The target is a pentapeptide repeat-containing protein from Corynebacterium variabile.

Target sequence: MTIRTHHAGAPFVGLDLSGADFTTVDLRPFADTSDLPSGDRLIRADFTSTRLHKARFIGVRAPRAIFDQADLTDADCTGADFTQTYAPAAKFTRADLTDADFTGADLTGADFTDATVTGADFTDAYLAGATGLDRT

Starting nanobody, numbered sequentially rather than by an antibody scheme: QVQLQESGGGLVQPGGSLRLSCAASGSTVSGNMVGWYRQAPGKQREPVAISLSNGITGYAEPVKGRFTISRDNAQNKVYLQMNSLKPEDTAVYYCWLFDASRRRPSWGQGTQVTVSS

The two are predicted to dock like this:
Amino acid sequence: MTIRTHHAGAPFVGLDLSGADFTTVDLRPFADTSDLPSGDRLIRADFTSTRLHKARFIGVRAPRAIFDQADLTDADCTGADFTQTYAPAAKFTRADLTDADFTGADLTGADFTDATVTGADFTDAYLAGATGLDRT
Amino acid sequence: QVQLQESGGGLVQPGGSLRLSCAASGSTVSGNMVGWYRQAPGKQREPVAISLSNGITGYAEPVKGRFTISRDNAQNKVYLQMNSLKPEDTAVYYCWLFDASRRRPSWGQGTQVTVSS
Repeated sequence: MTIRTHHAGAPFVGLDLSGADFTTVDLRPFADTSDLPSGDRLIRADFTSTRLHKARFIGVRAPRAIFDQADLTDADCTGADFTQTYAPAAKFTRADLTDADFTGADLTGADFTDATVTGADFTDAYLAGATGLDRT
Repeated sequence: QVQLQESGGGLVQPGGSLRLSCAASGSTVSGNMVGWYRQAPGKQREPVAISLSNGITGYAEPVKGRFTISRDNAQNKVYLQMNSLKPEDTAVYYCWLFDASRRRPSWGQGTQVTVSS
């Protein structure tokens, strides 16, 4: 199976990083100076199709990261900065998203089944086809 | 300036092993994210293995169980042990390091691995 990527130089695409602790890892966009003209482009952290079962993203700074089809089943994302992420079809099944910030995120078709979303911010998020968020 | 120099590539028969090495200068392997990518002719560069700054590792599914990334902080090197090599592993392999203090990635020039009977 060919793994799609959205950006050159993506560090995590298609990897199995289940159980990984990203809490101390800065995932804000960065410049890729080895492949591109200086100063013209920022490279976003790219978790496209990455397996992240039970990964820890507690309080992580991951604005604009890519989670297209990423699998964060059972992940701890408490307080994460996921603002403006591109996360269509991402799986957040049973994830702890308490106080996570999804402001401006593309969550089209994302799966939040059994996720904890207490205090999560979905302001301006694109939620067409998302499941699991109307749990009352 | 961060410089990465790969070595250890070559021609090997299917089922064989190779150990790739990446020597870093201008930054440290300790405390930074490091990894290996590969690019086969006519294909996009794809990640193979990564080691996070806290030492946790991840692998692409086709190499899981066959390849192992490791570090030698004292020698400032990153390794990729490649076992049970297959023809589809034929590619140029690039070392990668993300210098967290400068927020800059660096790439090596690559080393060719050819798996052919």

All structures and binding effects here are computed predictions, not measurements.

## Round 1: Leu52 to Trp

Q: Does changing the binder's Leu52 to Trp make it bind more tightly or more loosely?

A: Far more loosely, by prediction. Leu52 in CDR2 rests against the target's Phe22. With Trp, no reliable pose emerges, so we can only infer that the big ring does not fit. Leu stays.

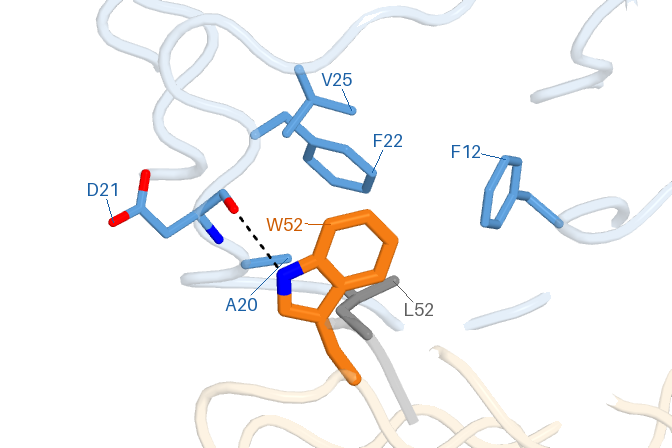
Leu52 to Trp, with the old side chain gray, the new one orange, and target Phe12, Ala20, Asp21, Phe22 and Val25 blue. Dashes in these pictures mark polar contacts in a single prediction; the text follows the consensus of the predictions, so the two can differ.

## Round 2: Phe98 to Tyr

Q: Is Phe98 to Tyr good or bad news for binding?

A: Neutral news, as modelled. Either ring at this CDR3 position meets the target's Phe30, and the added hydroxyl finds no partner. The binder's Arg103 loses a hydrogen bond to the target's Arg28 backbone, at no evident cost. Phe stays.

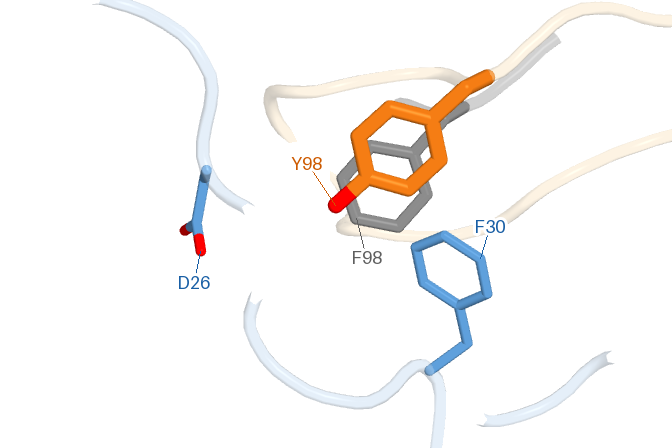
Phe98 to Tyr, beside target Asp26 and Phe30.

## Round 3: Arg103 to Leu

Q: Following Arg103 to Leu, how does the binder compare with the best design so far?

A: It is predicted to bind worse. Arg103 in CDR3 forms a salt bridge with the target's Asp26 and hydrogen bonds to its backbone at Arg28 and Pro29. A leucine side chain can do neither. It only grazes target Phe30, and the pose shifts.

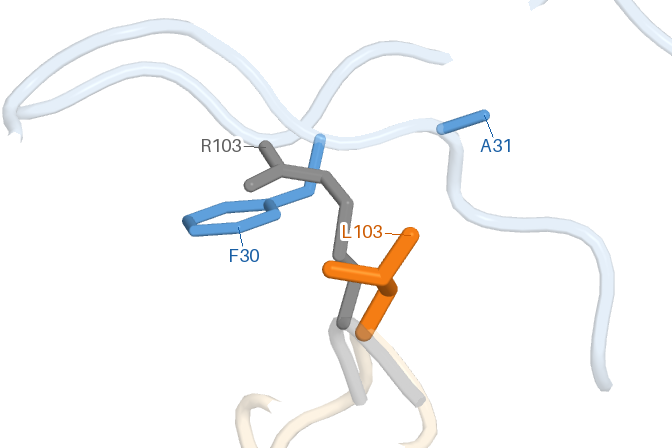
Arg103 to Leu near target Phe30 and Ala31, with the old binder laid onto the new pose.

## Round 4: Arg103 to Ser

Q: Would Arg103 to Ser make binding weaker or stronger?

A: Weaker, the prediction says. The pose shifts again, leaving Ser against the target's Phe30. The binder's Arg104 gains a salt bridge with target Asp32, apparently too little to replace the lost polar contacts. Arg103 stays.

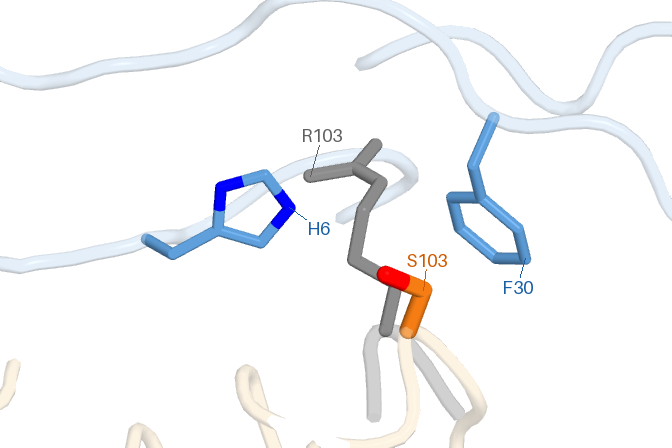
Arg103 to Ser near target His6 and Phe30, with the old binder laid onto the new pose.

## Round 5: Pro105 to Ser

Q: Weaker or stronger: the binder with Pro105 to Ser?

A: Stronger, as computed, and this becomes the best design so far. Pro105 in CDR3 lies against the target's Phe30 and Ala31. Ser keeps the Phe30 contact and adds backbone-to-backbone hydrogen bonds with target Ala31 and Thr33. Proline lacks a backbone NH and restricts the chain's shape, so replacing it probably lets the two chains pair. The binder's Tyr37 also gains a hydrogen bond to the target's Pro11 backbone.

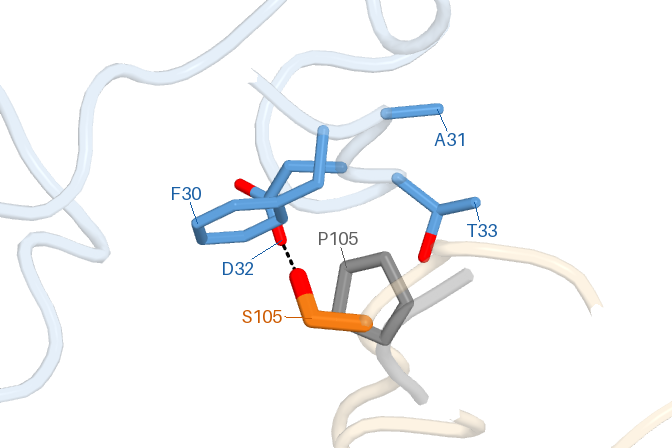
Pro105 to Ser, alongside target Phe30, Ala31, Asp32 and Thr33.

## Round 6: Ser101 to Arg

Q: Does Ser101 to Arg leave binding intact?

A: Yes, predicted binding is essentially untouched. Neither residue at this CDR3 position makes lasting contact with the target, which likely explains why the added charge does so little. Ser stays.

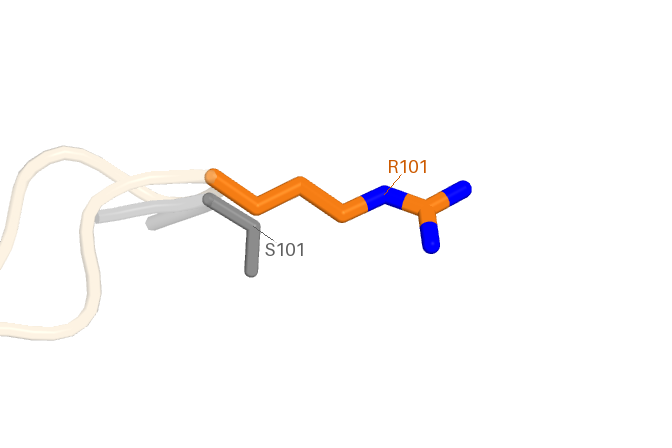
Ser101 to Arg, with no target residue close enough to draw.

## Round 7: Gly58 to Ala

Q: With Gly58 to Ala, does the binder hold on more tightly or more loosely?

A: Far more loosely, as modelled. Gly58 in CDR2 just brushes the target's Leu15, Asp16 and Leu17. Ala presses against both leucines, but the binder's Tyr59 loses its backbone pairing with target Asp16, and binder Pro47 loses touch with target Val13. One methyl group seems enough to wedge the backbones apart. Gly stays.

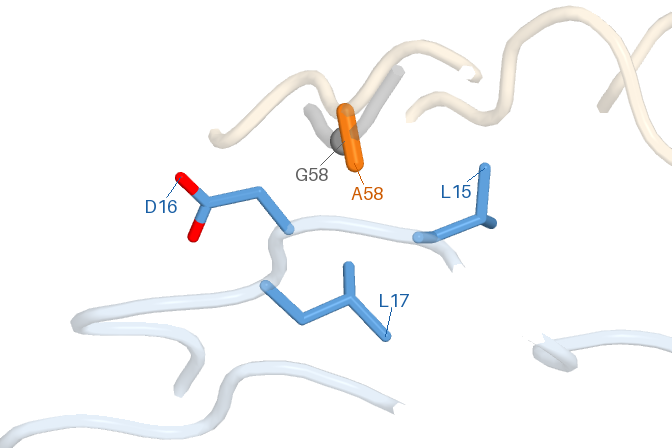
Gly58 to Ala, facing target Leu15, Asp16 and Leu17.

## Round 8: Ser106 to Thr

Q: Is Ser106 to Thr good or bad news?

A: Neither, for predicted binding. Both residues at this CDR3 position only skim the target's Thr33. The binder's Tyr37 loses its packing against target Ala10 without a clear penalty. Ser stays.

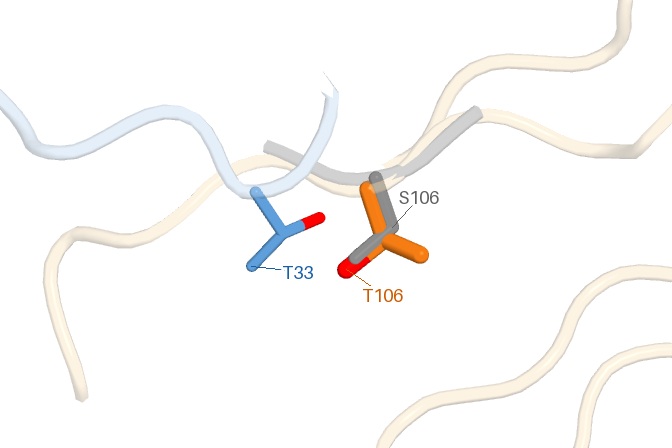
Ser106 to Thr, near target Thr33.

## Round 9: Phe98 to Ile

Q: After Phe98 to Ile, how does the binder compare with the best design so far?

A: It is expected to bind worse. Ile keeps contact with the target's Phe30 and reaches its Pro11. However, the binder's Tyr37 and Trp107 both stop packing against target Gly9, and Tyr37 loses its hydrogen bond to Pro11. The branched side chain may unsettle these framework neighbours.

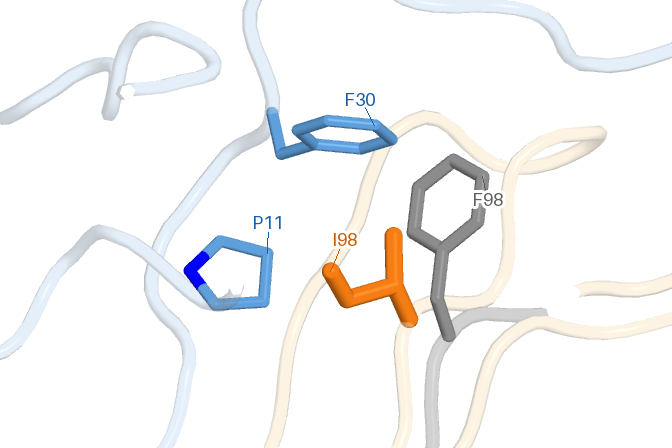
Phe98 to Ile, with target Pro11 and Phe30.

## Round 10: Arg103 to Lys

Q: Would Arg103 to Lys weaken binding or strengthen it?

A: Weaken it, by prediction, so Arg stays. Lys retains the positive charge and a backbone pairing with target Ala31. It loses the salt bridge to target Asp26 and the hydrogen bonds to the surrounding backbone, while still sitting near the target's positive Arg28. Charge alone apparently does not reproduce arginine's contacts.

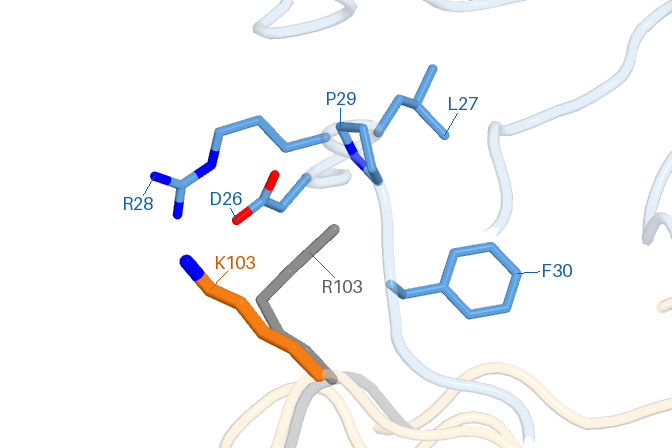
Arg103 to Lys, beside target Asp26 through Phe30.

## Round 11: Phe98 to Val

Q: Weaker or stronger: the binder with Phe98 to Val?

A: Neither, as computed, and Phe stays. Val still meets the target's Phe30, now joined there by the binder's Trp96. Binder Tyr37 loses its hydrogen bond to target Pro11, as it did with Ile, but the packing on target Gly9 survives. That points to Gly9 as the likelier source of Ile's trouble.

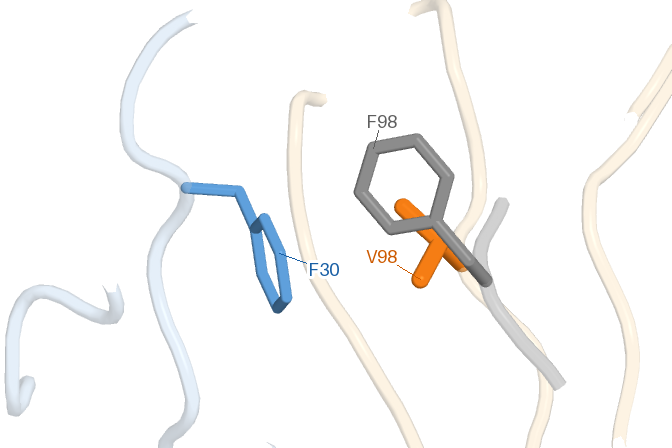
Phe98 to Val, next to target Phe30.

## Round 12: Ile56 to Asp

Q: Does Ile56 to Asp leave binding intact?

A: Yes, and predicted binding improves greatly. Ile56 in CDR2 simply leans on the target's Ala20. Asp keeps that contact and adds a hydrogen bond to the backbone of target Asp21. A carboxylate is a good partner for a backbone NH, which plausibly outweighs losses elsewhere, including binder Tyr37's bond to target Pro11. Asp56 joins Ser105 in the best design so far.

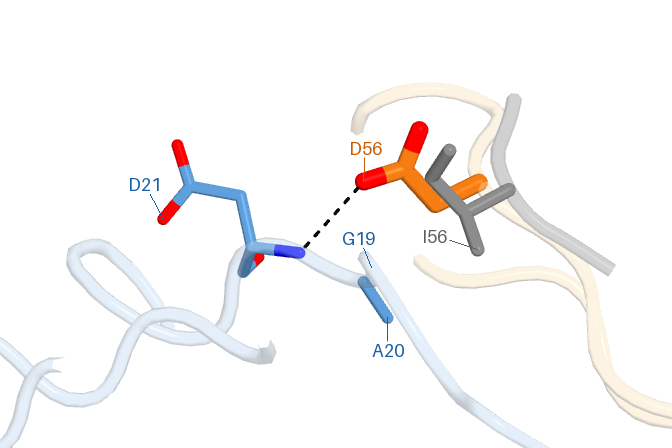
Ile56 to Asp, with target Gly19, Ala20 and Asp21.

## Round 13: Ile50 to Val

Q: Does Ile50 to Val tighten or loosen binding?

A: Neither; it is predicted to bind about as well. Ile50 in CDR2 nestles among the target's Pro11, Phe12, Leu15 and Leu17. The shorter Val reaches only the leucines, which seems sufficient on this hydrophobic patch. Ile stays.

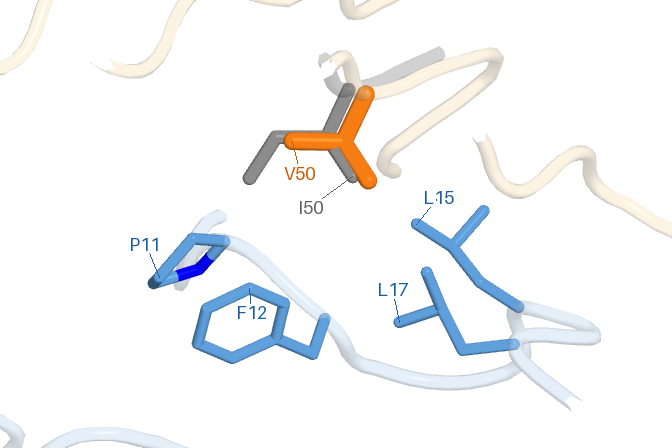
Ile50 to Val, among target Pro11, Phe12, Leu15 and Leu17.

## Round 14: Asp56 to Arg

Q: Is Asp56 to Arg good or bad news for binding?

A: Bad news: modelled binding suffers badly. Arg trades the contacts with target Ala20 and Asp21 for a hydrogen bond to the target's Gly19 backbone, and the binder's Pro47 and Ile50 come off target Pro11. A long hydrogen bond donor appears to be a poor substitute for a short acceptor. Asp stays.

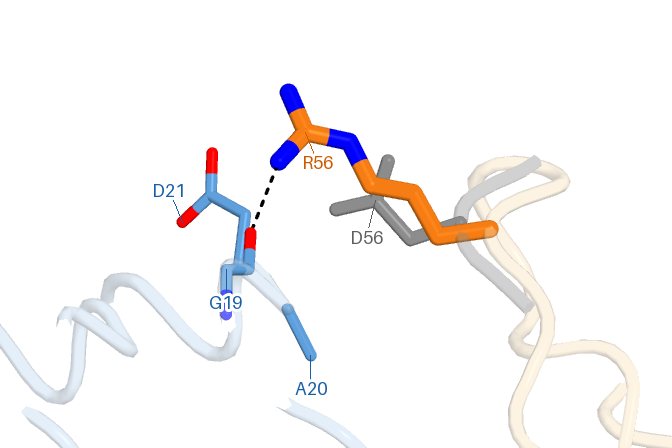
Asp56 to Arg, with target Gly19, Ala20 and Asp21.

## Round 15: Arg103 to Tyr

Q: Following Arg103 to Tyr, how does the binder compare with the best design so far?

A: It binds comparably, by prediction. Tyr forms no salt bridge, yet it hydrogen bonds to the target's Asp26 and Arg28 backbone and lies against Asp26, Arg28 and Phe30. Reach and hydrogen bonding can apparently stand in for charge here. Arg stays.

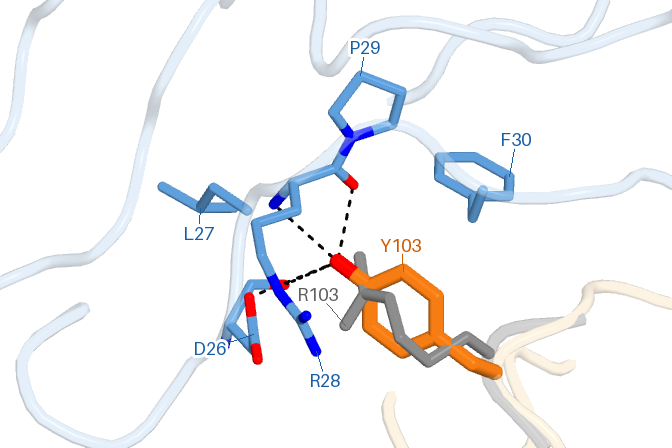
Arg103 to Tyr, beside target Asp26 through Phe30.

## Round 16: Arg103 to Lys, with Asp56

Q: Now that the binder carries Asp56, would Arg103 to Lys bind more weakly or more strongly?

A: Probably neither; predicted binding is roughly equal, and Arg stays. Lys gives up the same contacts around target Asp26 as in round 10, so those do not explain the different outcome. Perhaps Asp56 makes the binder less dependent on them.

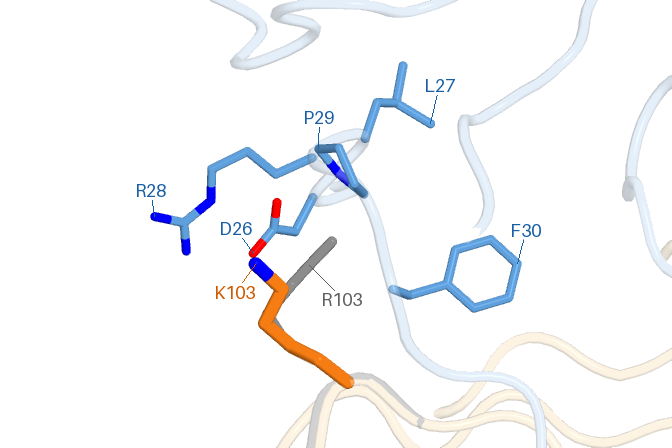
Arg103 to Lys, near target Asp26, Leu27, Arg28, Pro29 and Phe30.

## Round 17: Arg104 to Tyr

Q: Weaker or stronger: the binder with Arg104 to Tyr?

A: Neither, as modelled. Both residues at this CDR3 position rest on the target's Ala31 and Thr33. Tyr gives up a salt bridge with target Asp40, suggesting that this pairing contributes little. Arg stays.

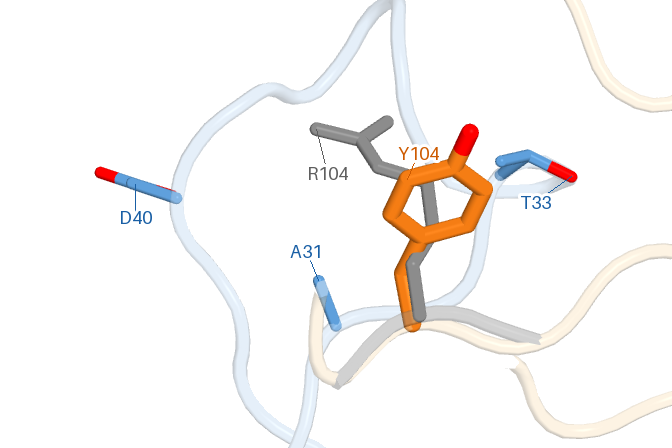
Arg104 to Tyr, with target Ala31, Thr33 and Asp40.

## Round 18: Ser105 to Gly

Q: Does Ser105 to Gly leave binding intact?

A: Yes, computed binding is essentially unchanged. Gly loses serine's side-chain contacts with the target's Phe30, Ala31 and Asp32 but keeps the backbone pairing with Ala31 and Thr33. This supports the idea that round 5's gain comes from removing proline. Ser stays.

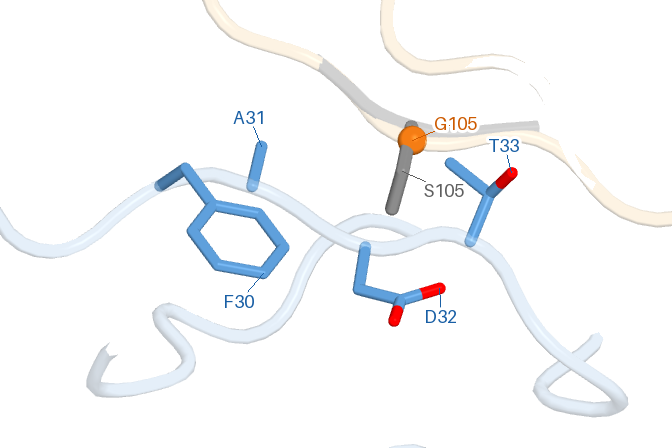
Ser105 to Gly, alongside target Phe30, Ala31, Asp32 and Thr33.

## What this target wants

The best design overall carries two mutations, Pro105 to Ser and Ile56 to Asp. It is predicted to bind far better than the starting nanobody, with a confidently modelled interface.

Final sequence: QVQLQESGGGLVQPGGSLRLSCAASGSTVSGNMVGWYRQAPGKQREPVAISLSNGDTGYAEPVKGRFTISRDNAQNKVYLQMNSLKPEDTAVYYCWLFDASRRRSSWGQGTQVTVSS

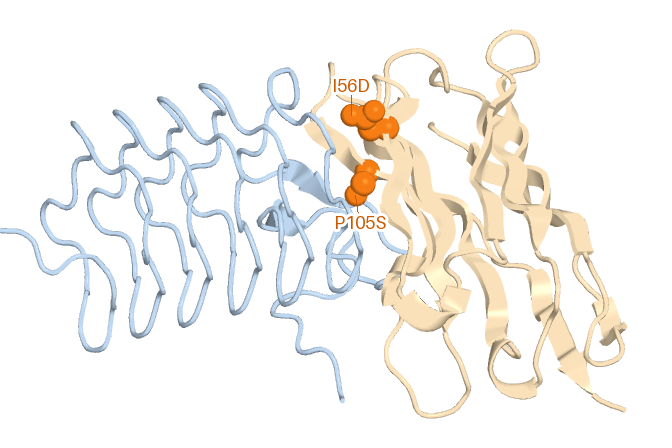
The whole final complex, with the target pale blue, the binder pale orange and the mutated side chains as orange spheres.

The predictions favor a binder that hydrogen bonds to the target's backbone. In CDR2, that means a short acceptor, Asp56, for target Asp21, and Gly58 to leave room for Tyr59 to pair with target Asp16. In CDR3, it means Ser or Gly at 105, free to pair with target Ala31 and Thr33. Position 103 does best with a long hydrogen-bonding side chain, Arg or Tyr, facing target Asp26, while Lys keeps pace only alongside Asp56.

For the hydrophobic contacts, they favor Ile or Val at binder position 50 against target Leu15 and Leu17, Leu at 52 against target Phe22, and Phe, Tyr or Val at 98 against target Phe30. Binder positions 101, 104 and 106 tolerate the mutations tried. The predictions argue against Ile at 98, Leu or Ser at 103 and Pro at 105, and most strongly against Trp at 52, Ala at 58, and giving up Asp56 for Arg or Ile.